# Designing a nanobody against a SUI1 family protein

The target is a translation initiation factor SUI1 family protein from Parabasalia.

Target sequence: MSADPFKDADLPEDPFDDKDDPTVGVISEPVNEVHIRIQQRNGKKCLTLVQGLPPKLNLKKVMQYFKKNFCCNGTIVEDDAAGRVLQLTGDQRKVIADFLINEKICRKEQVKIHGVL

Starting nanobody, numbered sequentially rather than by an antibody scheme: EVQLVESGGGTVQPGGSLRLSCEVSGTSVSIAVVGWDRQAPGKQRELVATITSSGTTRYADSVKGRFAISRDKDKNTVYLEMNNLKPEDTAVYYCDVIIIASLYTDDPDSWGQGTQVTVSS

Backbone model:
Amino acid sequence: MSADPFKDADLPEDPFDDKDDPTVGVISEPVNEVHIRIQQRNGKKCLTLVQGLPPKLNLKKVMQYFKKNFCCNGTIVEDDAAGRVLQLTGDQRKVIADFLINEKICRKEQVKIHGVL
Amino acid sequence: EVQLVESGGGTVQPGGSLRLSCEVSGTSVSIAVVGWDRQAPGKQRELVATITSSGTTRYADSVKGRFAISRDKDKNTVYLEMNNLKPEDTAVYYCDVIIIASLYTDDPDSWGQGTQVTVSS
Repeated sequence: MSADPFKDADLPEDPFDDKDDPTVGVISEPVNEVHIRIQQRNGKKCLTLVQGLPPKLNLKKVMQYFKKNFCCNGTIVEDDAAGRVLQLTGDQRKVIADFLINEKICRKEQVKIHGVL
Repeated sequence: EVQLVESGGGTVQPGGSLRLSCEVSGTSVSIAVVGWDRQAPGKQRELVATITSSGTTRYADSVKGRFAISRDKDKNTVYLEMNNLKPEDTAVYYCDVIIIASLYTDDPDSWGQGTQVTVSS
């Protein structure tokens, strides 16, 4: 032990007050963000990663749509930190963002495109 | 429940034309994404064309300029007009319908049995 007892008492115990939050059902929906990233594979090849899609979506059906409409391949992976992430071949960032916004699945401010376009 | 019936396939000579039909019941084609896929013997199933609920169309590069997807709201039917057909267009053609609302459900997908298109002399 580094002989450094924490001066502020915020660290040792994290009380989870999820049951004591009466406003969960009444506050305006917080901004749920959808993150669309690119991951470089080998020079010219890349993957598009889509994280944070609305939880009510059936991601298998969404993936089928993306593969059909964008002429690509893809898979859904489970990540401990990010949850379910859609991986698509190629740079599909713009077409995915446009789809989510135009079909009113997400608002424009919810969609975050990362990386250089 | 969504049901799909494909028709309009047949045998034609190179350069010929066909119109495929997909009659949809259980939903409206005006609120769905409709696609046509095809599968040739020994090949993987590939996307041919789609039309979204908003009317946006997309085509595989191999058919762009020769095929046209459309819909008829009154008959609740989706069409694939195929012109200047080539032997490499020979395949079983399948209609597929994706309802935007169904992206929020676990309901099983519906698809038809397909219709054969053969392009040969």

Nothing here was measured experimentally; all structures and effects on binding are computational predictions.

Step 1. Thr105Val alters a CDR3 residue that hydrogen-bonds to target Lys61 and, through its backbone, to both Asn58 and Lys61. Predicted binding is weaker, and the starting design remains the parent. The variant cannot be placed reliably on the target. Valine has threonine's shape without its hydroxyl, which suggests that polarity matters here.

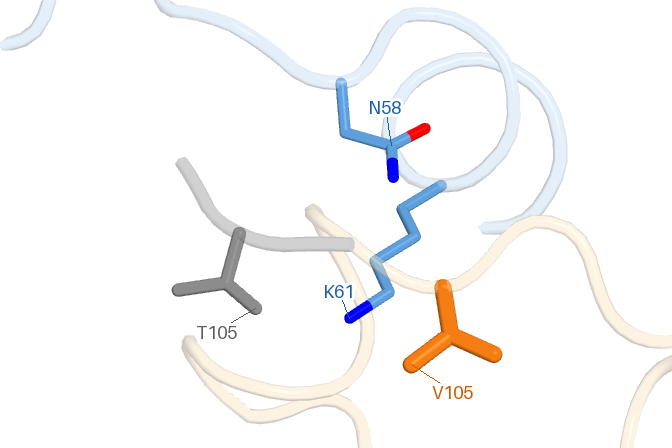
Thr105Val near target Asn58 and Lys61, overlaid on the parent's pose, with the old side chain gray, the new one orange and target residues blue. In every panel, a dashed line is a polar contact in that particular model; the discussion ignores those that don't recur across predictions.

Step 2. Thr52Trp in CDR2 comes with Leu103Phe in CDR3. Thr52 only grazes target Tyr65, while Leu103 rests against Lys61 and Val62 and forms a backbone hydrogen bond with Asn58. The pair is predicted to improve binding and is carried forward. Trp52 hydrogen-bonds to Tyr65 and lies against target Phe70, Val95, Asp98, Phe99, Asn102 and Glu103. Phe103 keeps leucine's contacts and adds Tyr65 and Phe99, and binder Ser53 and Ser54 gain backbone bonds to Glu103. The larger rings probably cover helical surface that was left open, though their contributions cannot be separated.

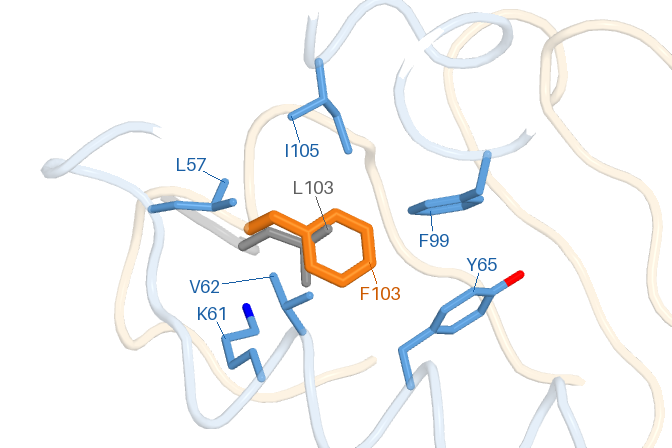
Leu103Phe among target Lys61, Val62, Tyr65 and Phe99.

Step 3. Thr105Asp puts a negative charge where threonine now makes just a backbone bond to target Asn58. The variant ranks worse and is set aside. Asp105 keeps that bond and adds a backbone bond and a salt bridge to Lys61, so the contacts do not explain the result.

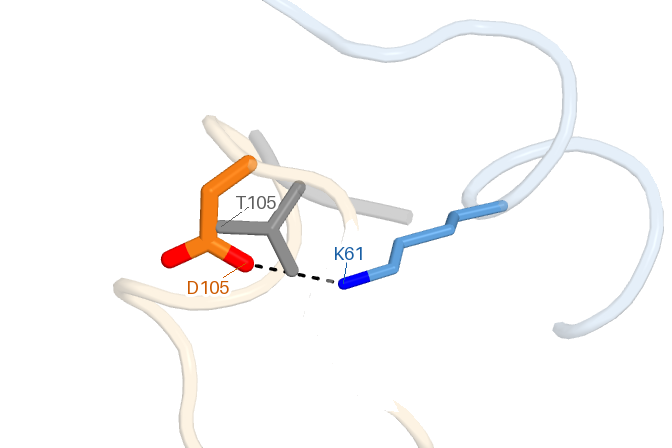
Thr105Asp beside target Lys61, with the old binder overlaid on the new pose.

Step 4. Tyr104Phe and Asp106Ala both fall in CDR3, where Tyr104 leans on target Lys56 and Leu57 and Asp106 hydrogen-bonds to Asn58. Predicted affinity is lower, so the parent stays. Phe104 retains the ring contacts, but Ala106 hardly reaches Asn58. The lost hydrogen bond is the likelier cost, although the missing tyrosine hydroxyl could also matter.

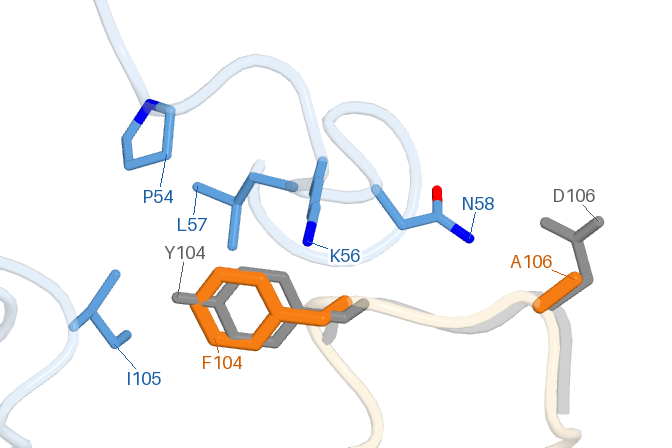
Tyr104Phe and Asp106Ala near target Lys56, Leu57 and Asn58.

Step 5. Asp96Gln and Ile98Asp move a negative charge along CDR3. In the parent, Asp96 forms a salt bridge with target Lys68 and Ile98 sits against Tyr65. The variant is predicted to bind far more weakly and is dropped. Gln96 only brushes Lys68, while the binder's new Asp98 still meets Tyr65. Breaking an ion pair and pressing a carboxylate against an aromatic ring could each be costly.

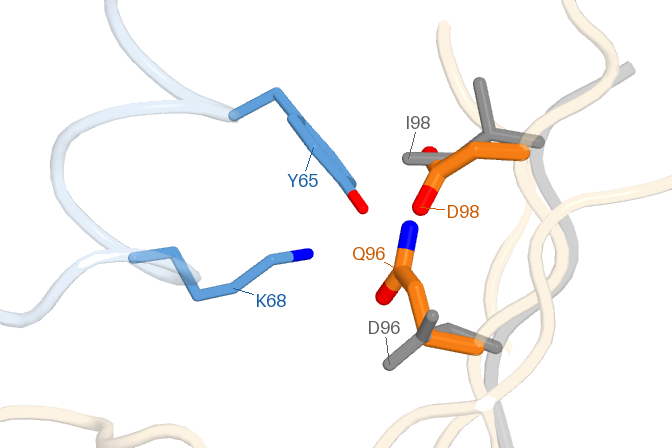
Asp96Gln and Ile98Asp with target Tyr65 and Lys68.

Step 6. Val33Pro changes a CDR1 residue that contacts target Tyr65, and Thr56Val changes a CDR2 residue that skims Asn102. Together they are predicted to impair binding, and neither is kept. Pro33 trades Tyr65 for Phe99 and Glu103, and Val56 stays marginal. Losing Tyr65, or constraining the backbone with proline, may be responsible.

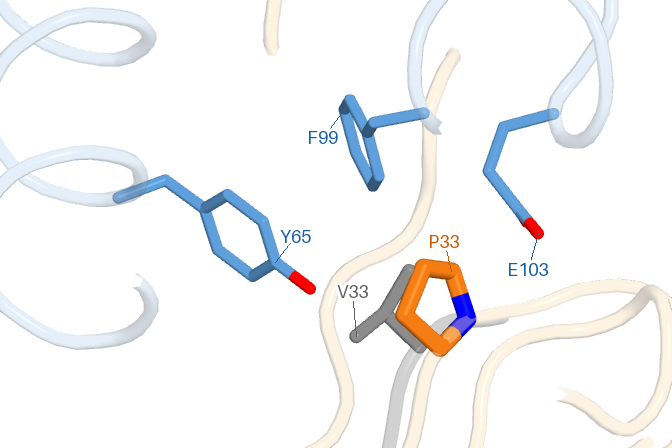
Val33Pro near target Tyr65, Phe99 and Glu103.

Step 7. Val33Ile enlarges the same Tyr65 contact residue, alongside Asp107Ser in CDR3, where the backbone bonds to target Lys61. Predicted binding is stronger, and this becomes the parent. Ile33 holds on to Tyr65 and also reaches Phe99. Ser107 preserves the backbone bond, which needs no particular side chain. Isoleucine's extra carbon plausibly fills space between the target's rings, but removing the charge at 107 may contribute too.

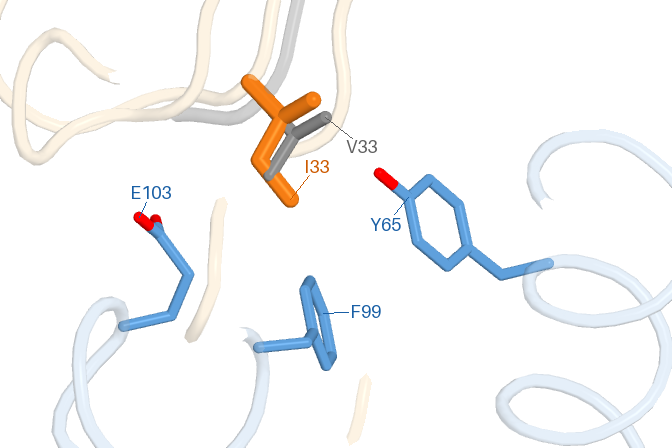
Val33Ile beside target Tyr65, Phe99 and Glu103.

Step 8. Thr105Asp is made in the new parent, where threonine again has a backbone bond to target Asn58. Predicted affinity is essentially unchanged, and threonine is retained. Asp105 forms the same salt bridge and backbone bonds as in step 3. In neither background does the ion pair bring a gain, perhaps because it barely repays the cost of taking both charges away from water.

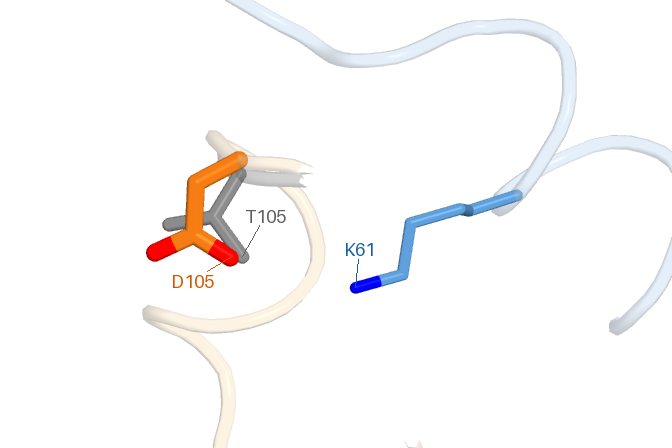
Thr105Asp next to target Lys61.

Step 9. Ile31Asn makes a CDR1 residue polar at a position with no consistent target contact. The variant ranks about level with the parent and is not adopted. Asn31 also stays clear of the target, which probably explains why the swap is tolerated.

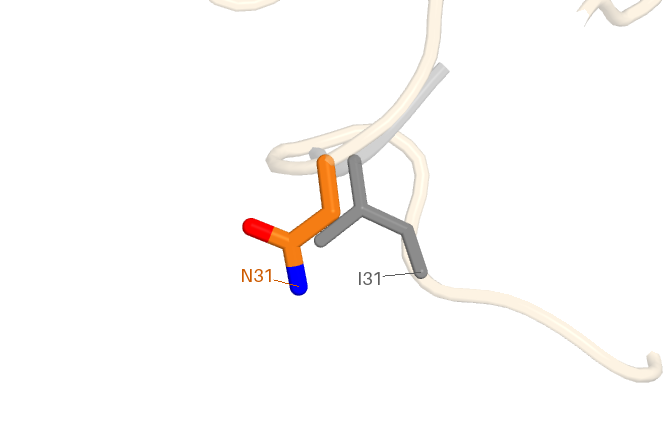
Ile31Asn, with no target residue close enough to draw.

Step 10. Trp52Val is paired with Ile98Phe. Trp52 hydrogen-bonds to target Tyr65 and covers Phe70, Asp98, Phe99, Asn102 and Glu103, while Ile98 touches Tyr65. Predicted binding is much weaker, and the parent stands. Val52 manages only glancing contact with Tyr65 and Glu103. Phe98 meets Tyr65 and Lys61, but binder Ser102 loses its backbone bond to that lysine. Vacating the tryptophan's broad patch is probably the main cost, though the bulkier residue at 98 may also disturb CDR3.

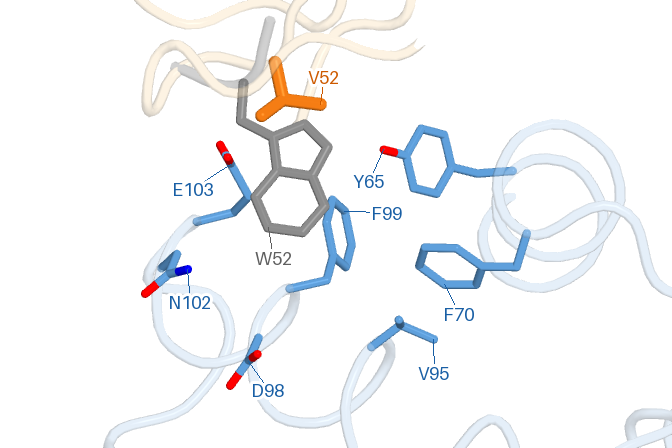
Trp52Val facing target Tyr65, Phe70, Asp98, Phe99, Asn102 and Glu103.

Step 11. Ser54Tyr replaces a small CDR2 residue that touches target Asn102 and hydrogen-bonds to Glu103 through both side chain and backbone. Predicted binding changes little, so serine stays. Tyr54 gives up those bonds and lies along Glu103 and Lys104 of the target. The new surface contact seems to roughly offset the lost polar ones.

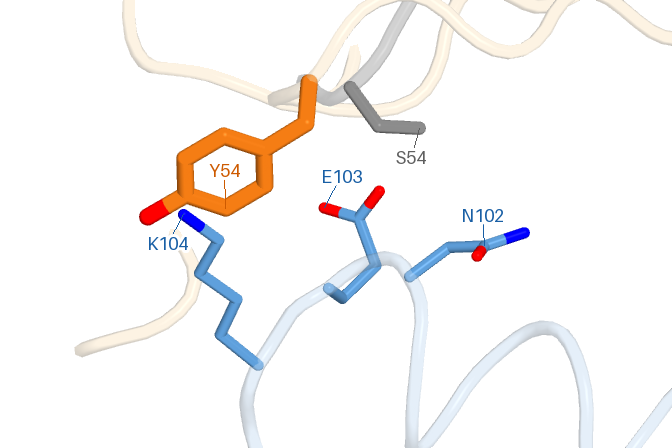
Ser54Tyr near target Asn102, Glu103 and Lys104.

Step 12. Ile33Met and Arg58Thr come together. Ile33 contacts target Tyr65 and Phe99, while the binder's Arg58, in CDR2, bonds to the backbone of Asn69 and rests on Phe70. This variant ranks far worse and is discarded. Met33 keeps both aromatic partners and adds Glu103, whereas Thr58 has no lasting contact. That points to the loss of arginine's reach, although methionine's flexibility could share the blame.

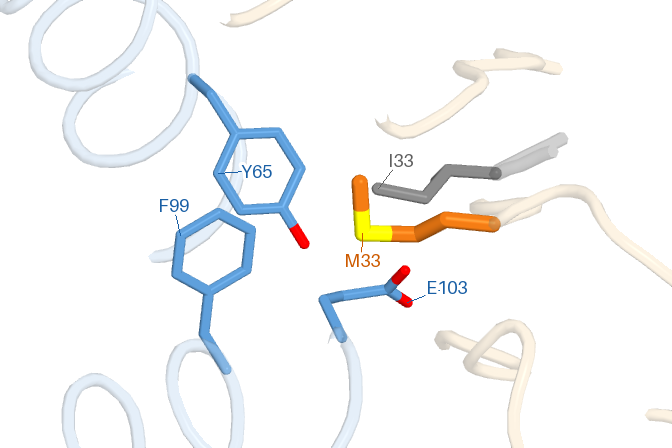
Ile33Met with target Tyr65, Phe99 and Glu103.

Step 13. Tyr104Glu and Thr105Glu acidify CDR3 where Tyr104 lies against target Lys56 and Leu57 and the Thr105 backbone bonds to Asn58. Predicted affinity is much lower, and both mutations are left behind. Glu104 scarcely meets Asn58, and Glu105 only grazes Asn58 and Lys61. Binder Phe103 also loses Phe99, and Arg58 loses its bond to Asn69. Nearby lysines might seem to invite acids, but this stretch appears to depend more on ring contact and backbone fit.

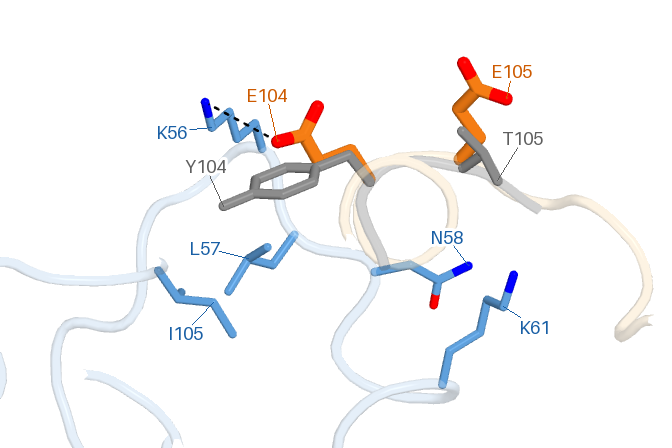
Tyr104Glu and Thr105Glu near target Lys56, Leu57, Asn58 and Lys61.

Step 14. Phe103His and Tyr104Arg replace neighboring CDR3 aromatics. Phe103 nestles among target Lys61, Val62, Tyr65 and Phe99 with its backbone bonded to Asn58, and Tyr104 covers Lys56 and Leu57. The mutations are predicted to impair binding severely and are not kept. No dependable binding pose emerges. Histidine is probably too polar for this largely hydrophobic site, and arginine may be repelled by the target's lysines.

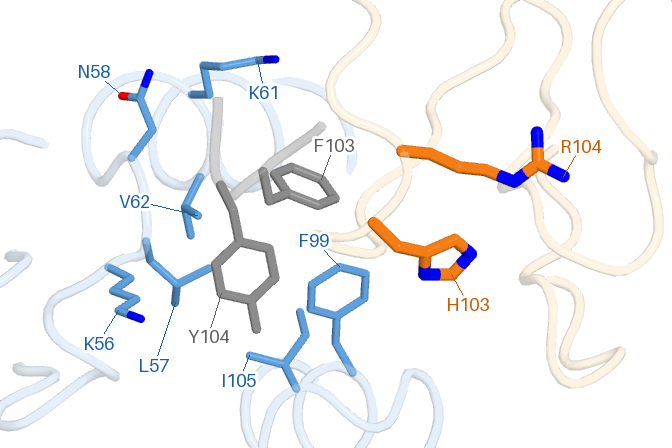
Phe103His and Tyr104Arg overlaid on the parent's pose, near target Lys56, Leu57, Lys61, Val62 and Phe99.

Step 15. Ser28Asp adds a charge to CDR1 at a residue with no regular target contact. The variant is predicted to bind more tightly and becomes the parent. Asp28 makes no persistent contact either, and the only gain is that framework Asp37 settles against target Lys68. The contacts offer no clear explanation, though an effect on loop shape or long-range electrostatics is possible.

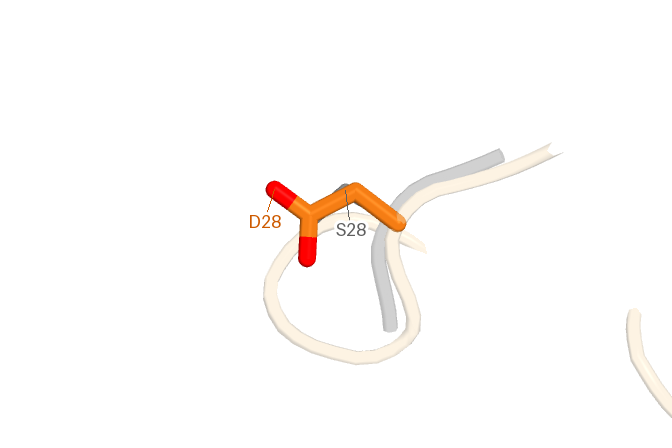
Ser28Asp, with no target residue near enough to show.

Step 16. Ala101Arg and Ser102Asn change CDR3, where Ala101 makes no sustained contact and the Ser102 backbone bonds to target Lys61. Predicted binding is weaker, leaving the parent in place. Arg101 finds no partner and Asn102 keeps the binder's backbone bond, so the contacts do not account for the drop. Larger side chains may suit this part of the loop less well.

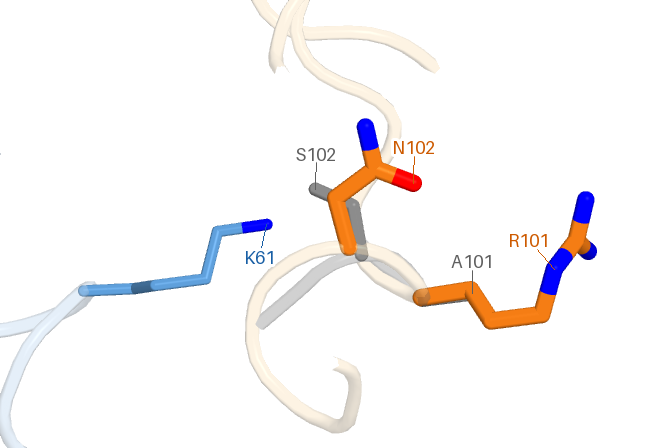
Ala101Arg and Ser102Asn near target Lys61.

The best design overall is the one from step 15, carrying Ser28Asp, Val33Ile, Thr52Trp, Leu103Phe and Asp107Ser. It ranks far better than the start, and its interface is predicted with confidence.

Final nanobody: EVQLVESGGGTVQPGGSLRLSCEVSGTDVSIAIVGWDRQAPGKQRELVATIWSSGTTRYADSVKGRFAISRDKDKNTVYLEMNNLKPEDTAVYYCDVIIIASFYTDSPDSWGQGTQVTVSS

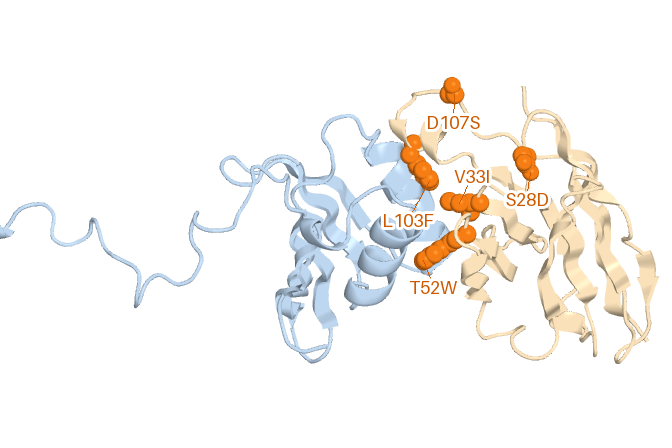
The final complex, with the target pale blue, the binder pale orange and the side chains that differ from the start as orange spheres.

The predictions favor a binder that covers the target's helical surface around Tyr65, Phe70 and Phe99. That means large aromatics at binder positions 52 and 103 and branched hydrophobic residues at 33 and 98, with another ring at 104 against target Lys56 and Leu57. Around this core they favor specific polar partners: binder Asp37 and Asp96 for target Lys68, Arg58 for the Asn69 backbone, and Asp106 for Asn58. Serines at 53 and 54 suit target Glu103, though 54 also tolerates tyrosine. The CDR3 backbone should stay bonded to target Asn58 and Lys61, with threonine preferred at 105. Asp28 is favored for reasons that remain unclear.

The predictions argue against shrinking Trp52 or Arg58, neutralizing Asp96, putting proline at 33 or valine at 105, enlarging 101 and 102, and placing charged or polar residues at 98, 103 or 104. Most of these warnings come from paired mutations, so the blame on any single position is an inference. An extra salt bridge to target Lys61 is not enough by itself to improve predicted binding.